The target is a DUF5666 domain-containing protein from candidate division NC10.

Target sequence: MKLCKPFITLTVTIALIALGKAGPSPAADRDTAATPTEAAQGETAMVRTVVGTVTAVVPESNTLVVAVPTGKTDTLVVGASVTDQTVIKEGRTTKRLADLKVGDRVWMQFERVESGDIARTIVIK

Starting binder sequence: SLPSEEEIREFLRSMRERAKLFRFKFARKGGNYLVAARDKSDRYYYFYFPPNYPRKTLEAYFRPFLA

Predicted structure:
Amino acid sequence: MKLCKPFITLTVTIALIALGKAGPSPAADRDTAATPTEAAQGETAMVRTVVGTVTAVVPESNTLVVAVPTGKTDTLVVGASVTDQTVIKEGRTTKRLADLKVGDRVWMQFERVESGDIARTIVIK
Amino acid sequence: SLPSEEEIREFLRSMRERAKLFRFKFARKGGNYLVAARDKSDRYYYFYFPPNYPRKTLEAYFRPFLA
């Protein structure tokens, strides 16, 4: 029962508005991604920039997981692959994936492609 | 190899029983899977992950909610 029904309902509703949901705003019924943030949402179609907190570092798959507050009650959880071309830095110092810790505040630029999200630049704040 | 959509659905079923998250919803969006859920305080969480992630990597997305 728990697994049989959710995916179809989710596709129709969440897929259309989930990325841009700003939470309980003054126009909650009209709270879709297209209305308040449409220009930023479509900007640089494949490349996105977020600021968030590291919630997991997964060395065995070279993945960094970042929780990004997107509204008062909304959080986006993004995992990005860290490659040998990914620049990780703190101030002017180059760092490695192993230097990141859960709880670190980061600015992350990533490219969203068919195989997932690929980190381009990660700045530790 | 890539996990099938069925394997992703089985993983999410397990997460419903283990996580402090409710009302899981699952969709395919572009090249990724989108999962939405909420906690008991009505905070909403949106997870984007590729269809080819190993199970242990997928579990890391939900790690804060499992303890």

All complexes described here are modelled, and every binding outcome is a prediction drawn from them, not a measurement.

Round 1 combines p.Leu12Asn, p.Lys25Glu, p.Tyr46Leu and p.Tyr48Phe in the binder. Leu12 makes no lasting contact, and Lys25 touches target Leu10. In the binder's third strand, Tyr46 meets target Ile14, Asp74 and Leu76 and pairs through its backbone with Thr75 and Val77, while Tyr48 pairs with Val77 and touches Arg112. The resulting complex is likely far looser than the starting one. No reliable placement emerges, and no single swap can be blamed.

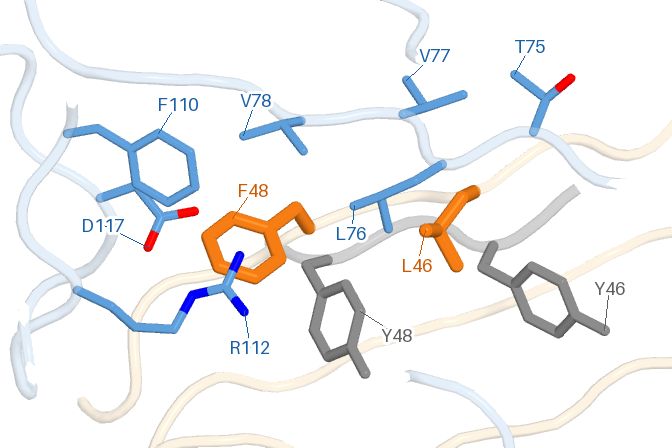
Binder swaps p.Tyr46Leu and p.Tyr48Phe are overlaid on the earlier pose near target Leu76, Val77 and Arg112, with old side chains gray, new ones orange and target residues blue. In every panel, a dashed line is a polar contact in that particular model; the text follows the consensus of the predictions, so the two can differ.

Round 2 tests p.Lys25Leu, in the first strand, where lysine touches target Leu10. One would expect this variant to bind about as tightly as the starting design. The binder repositions and leucine meets target Phe7, apparently trading one greasy contact for another. The swap is not kept.

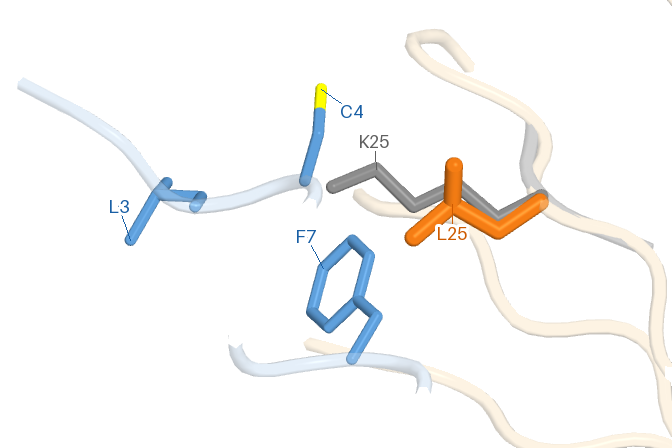
The p.Lys25Leu site is shown by target Leu3, Cys4 and Phe7, with the old binder overlaid on the new pose.

Round 3 makes p.Arg16Leu at a first-helix position with no persistent target contact. The predicted affinity class is essentially unaltered. Leucine also fails to engage the target, which probably explains the indifference, and Arg16 stays.

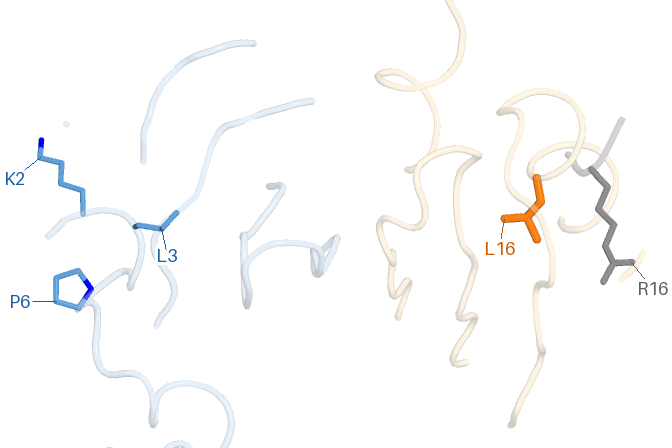
The p.Arg16Leu site is shown with target Lys2, Leu3 and Pro6.

Round 4 introduces p.Thr57Val in the second helix, where threonine hydrogen-bonds to target Ser61 and rests against Thr63. In this model, the swap appears to leave the binder better at binding. Valine keeps the Thr63 contact without the hydrogen bond, suggesting that nonpolar packing matters more here. As the binder resettles, its Pro50 reaches target Ser115 and its Tyr44 leaves Asp74. This becomes the best design so far.

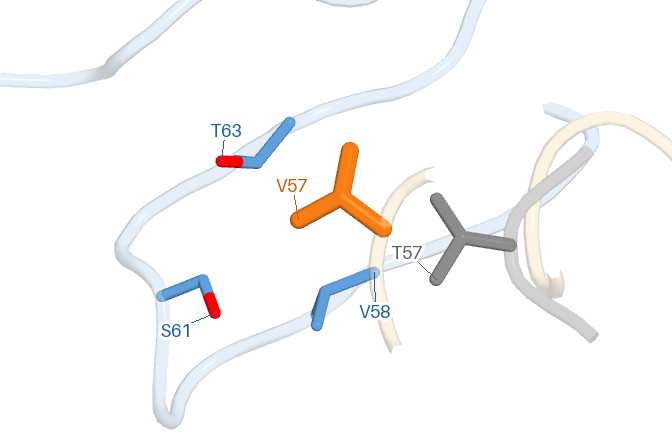
The p.Thr57Val site is shown with target Val58, Ser61 and Thr63.

Round 5 combines p.Lys29Arg, p.Leu34Tyr, p.Ala37Ile and p.Tyr44Ser. Lys29 and Ala37 lack stable contacts, Leu34 now touches target Leu16, and the Tyr44 backbone pairs with target Thr73 and Thr75. The set is predicted to reduce binding and is dropped. Ser44 preserves the pairing and Tyr34 meets target Ile14. Binder Tyr48 gains hydrogen bonds to target Arg112 and Asp117, while binder Pro64 loses Thr55. These mixed changes point to no single cause.

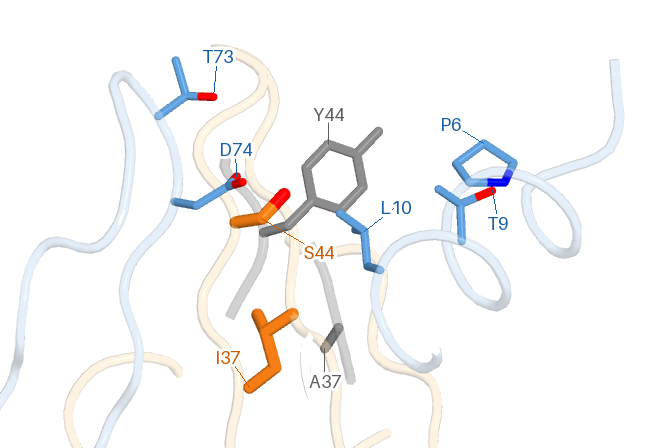
The p.Tyr44Ser and p.Ala37Ile sites are shown with target Pro6, Leu10, Thr73 and Asp74.

Round 6 tests p.Tyr53Ser. This loop tyrosine lies against target Gly79 and Gly116 and hydrogen-bonds to the Gly79 backbone. The complex is likely looser than with the best design so far. Serine holds no contact, and binder Tyr48 moves from target Arg112 to Leu76. Glycines leave backbone accessible to a ring, and serine is probably too short to reach it. Tyr53 stays.

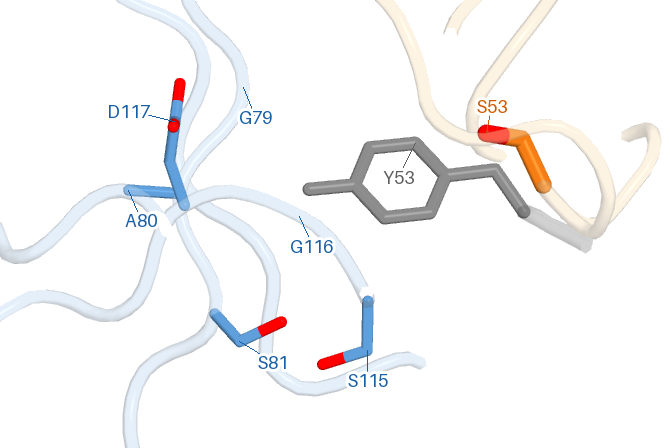
The p.Tyr53Ser site is shown with target Gly79, Ser115, Gly116 and Asp117.

Round 7 makes p.Tyr45Leu in the third strand, where the ring rests on target Thr75. One would expect the variant to bind far more weakly than the best design so far. The model finds no dependable arrangement, and the swap is discarded. Branched leucine may be a poor substitute for a flat ring.

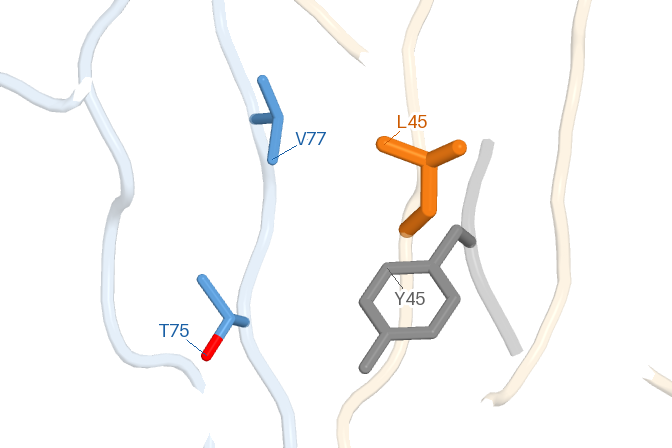
The p.Tyr45Leu site is shown with target Thr75 and Val77.

Round 8 introduces p.Phe47Leu further along that strand, where phenylalanine contacts target Val77. Predicted affinity is severely compromised, so Phe47 stays. The binder's placement becomes uncertain, suggesting that hydrophobicity alone is insufficient here.

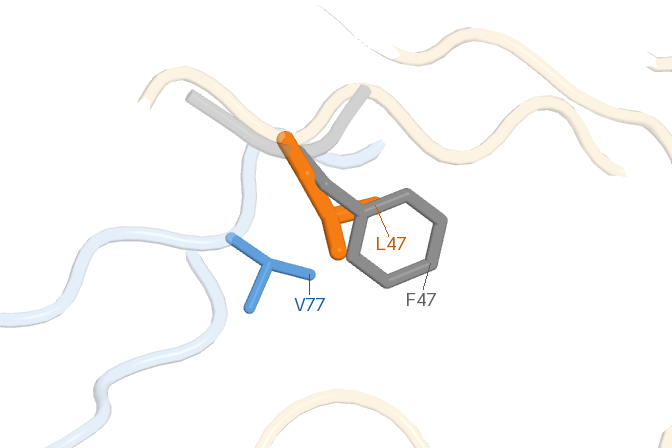
The p.Phe47Leu variant is overlaid on the earlier pose beside target Val77.

Round 9 tests p.Tyr45His, again replacing the ring on target Thr75. In this model, the binder appears no better or worse at binding. Histidine hydrogen-bonds to Thr75, while binder Tyr44 loses its pairing with target Thr73 and binder Pro50 leaves Ser115. Retaining a flat ring may explain why histidine is tolerated where leucine is not. The swap is not adopted.

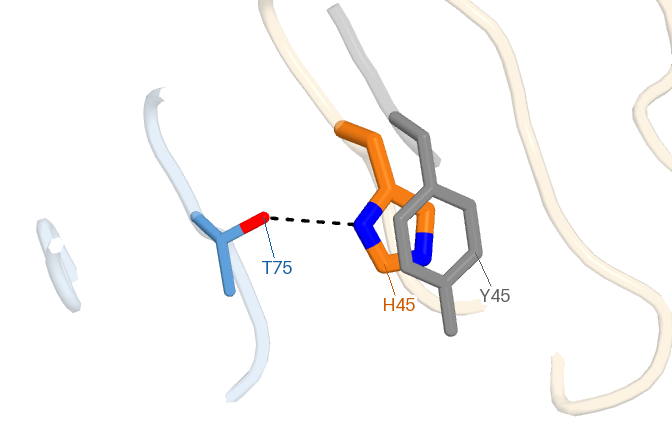
The p.Tyr45His site is shown with target Thr75.

Round 10 combines p.Asn32Leu, p.Leu34Met, p.Val57Phe and p.Arg63Lys. Asn32 has no regular partner, Leu34 touches target Leu16, Val57 touches Thr63, and Arg63 grazes Ala56 and Val57 of the target. The combination is predicted to reduce binding sharply and is dropped. Leu32 reaches target Arg112 and Phe57 spans Ser61 and Thr63, but Met34 and Lys63 hold nothing. Phenylalanine may be too bulky at 57, though its effect is not isolated.

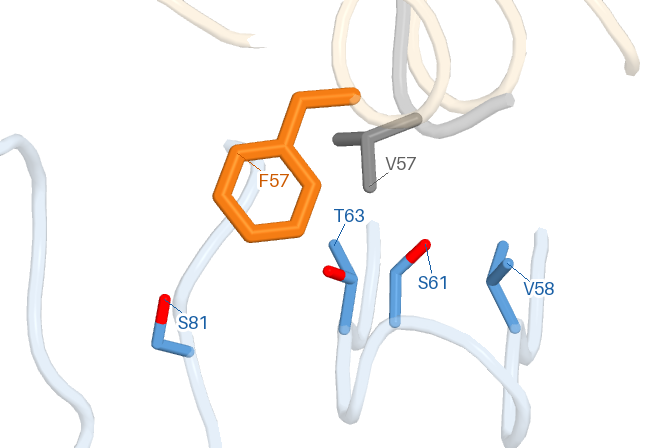
The p.Val57Phe site is shown with target Val58, Ser61 and Thr63.

Round 11 makes p.Tyr44Ser alone, where the backbone pairs with target Thr73 and Thr75. The complex is likely tighter than with the best design so far, and the swap is carried forward. The pairing persists and binder Pro50 loses target Ser115, so the contacts do not explain the gain. The setback in round 5 presumably involved the accompanying swaps.

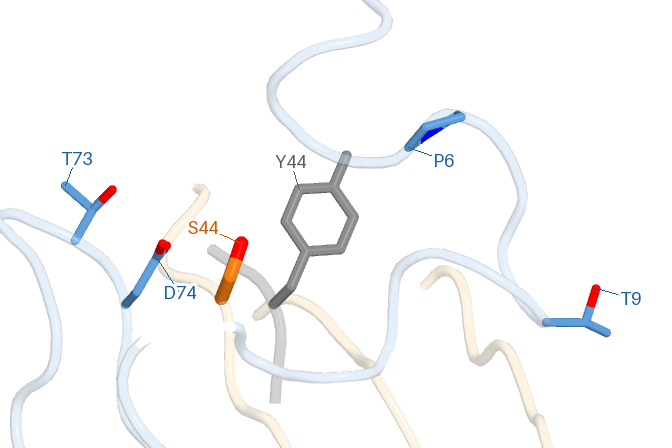
The p.Tyr44Ser site is shown with target Pro6, Thr9, Thr73 and Asp74.

Round 12 introduces p.Tyr45Phe at the ring contacting target Thr75. One would expect this variant to bind more tightly than the best design so far, which it replaces. Phenylalanine keeps the same contact. Together with the leucine and histidine results, this suggests that the site favors an aromatic ring and has no need for the hydroxyl.

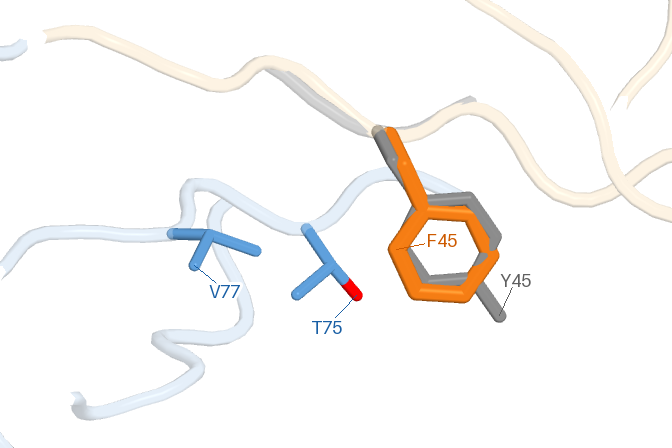
The p.Tyr45Phe site is shown with target Thr75 and Val77.

Round 13 tests p.Phe47Met at the contact with target Val77. The predicted affinity class is heavily compromised, and Phe47 is retained. Methionine still touches Val77, so the contact alone is not enough. As with leucine, the missing feature is probably the broad, rigid ring.

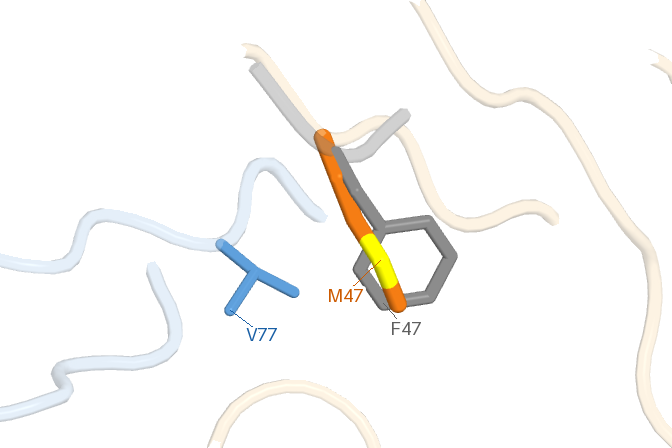
The p.Phe47Met site is shown with target Val77.

Round 14 combines p.Ser14Asp, p.Lys25Arg, p.Asn32Trp and p.Tyr46Lys. The first three positions currently have no sustained contact, while Tyr46 touches target Cys4 and Asp74 and pairs with Thr75 and Val77. In this model, the set appears to leave the binder better at binding, and all four swaps are kept. Trp32, in the second strand, lies against target Arg112, Gly116 and Asp117 and hydrogen-bonds to the Glu114 backbone. Lys46 keeps only the backbone pairing, and Asp14 and Arg25 remain unengaged. Tryptophan is a plausible contributor, but the gain belongs to the group.

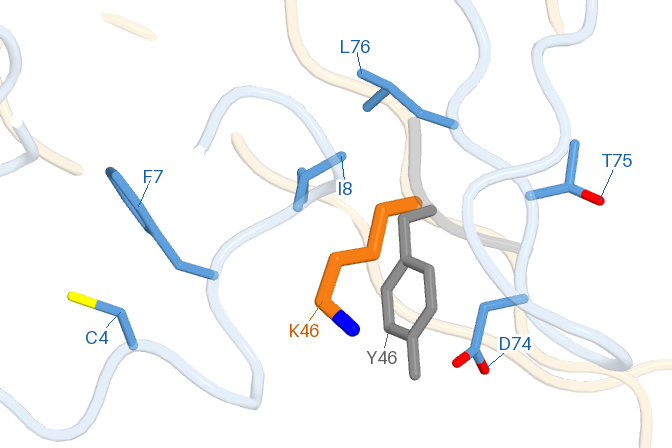
The p.Tyr46Lys site is shown with target Cys4, Asp74, Thr75 and Leu76.

Round 15 makes p.Trp32Glu, replacing the ring that meets target Arg112, Glu114, Gly116 and Asp117. The swap is predicted to reduce binding greatly and is rejected. Glutamate keeps none of these contacts, and binder Pro50 slips from target Ser115. Lost packing is a likely cause, perhaps compounded by repulsion from the target's Glu114 and Asp117.

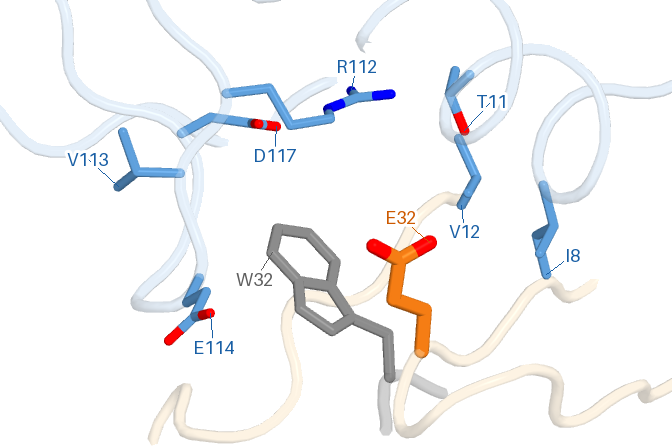
The p.Trp32Glu site is shown with target Arg112, Glu114 and Asp117.

Round 16 combines p.Arg43Ser, p.Phe45Thr, p.Pro50His and p.Ala60Trp. Arg43 brushes target Thr73, Phe45 rests on Thr75, Pro50 meets Ser115 and Gly116, and Ala60 lightly touches Ala56, Val58 and Val65. The complex is likely far looser than with the best design so far, and the set is dropped. No trustworthy arrangement is found. Losing the ring at 45 fits round 7, but the four effects cannot be separated.

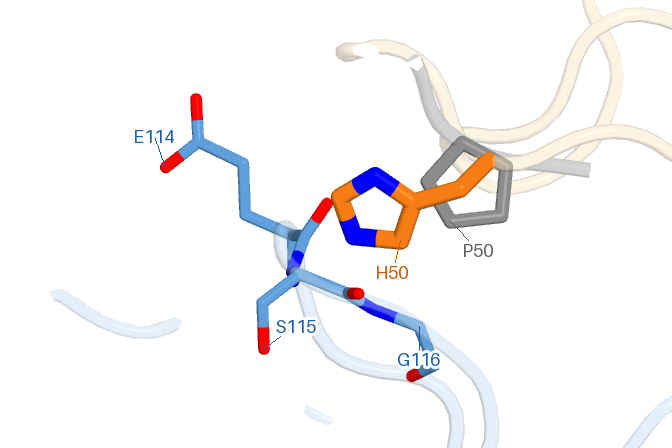
The p.Pro50His variant is overlaid on the earlier pose near target Glu114, Ser115 and Gly116.

The best design overall comes from round 14 and carries p.Ser14Asp, p.Lys25Arg, p.Asn32Trp, p.Tyr44Ser, p.Phe45 in place of tyrosine (p.Tyr45Phe), p.Tyr46Lys and p.Thr57Val. It is predicted to bind far better than the start, with a confidently modelled interface.

Final binder sequence: SLPSEEEIREFLRDMRERAKLFRFRFARKGGWYLVAARDKSDRSFKFYFPPNYPRKVLEAYFRPFLA

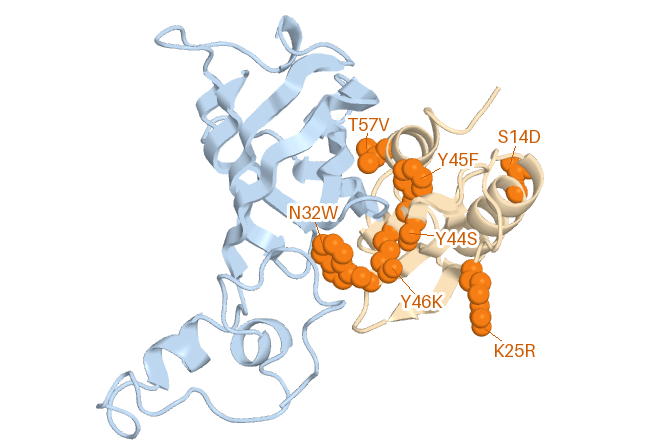
The final complex shows the target in pale blue and the binder in pale orange, with side chains that differ from the start as orange spheres.

The predictions favor a binder strand that pairs with target Thr73, Thr75 and Val77 through the backbones of positions 44 and 46. Neither position appears to need a ring, and serine is preferred to tyrosine at 44. Positions 45 and 47 favor phenylalanine over target Thr75 and Val77. Around the target's Arg112 to Asp117 turn, the favored design places tryptophan at 32, Tyr48 on Arg112, and Pro50 and Asn52 by Ser115, with Tyr53 reaching the backbone of Gly79 and Asp117.

In the binder's second helix, small, nonpolar Val57 suits target Thr63. Lys56 forms a salt bridge with target Glu60 and Tyr61 covers Val77 to Gly79, though neither was varied. The predictions argue against non-aromatic replacements at 45 or 47, serine at 53 and glutamate at 32.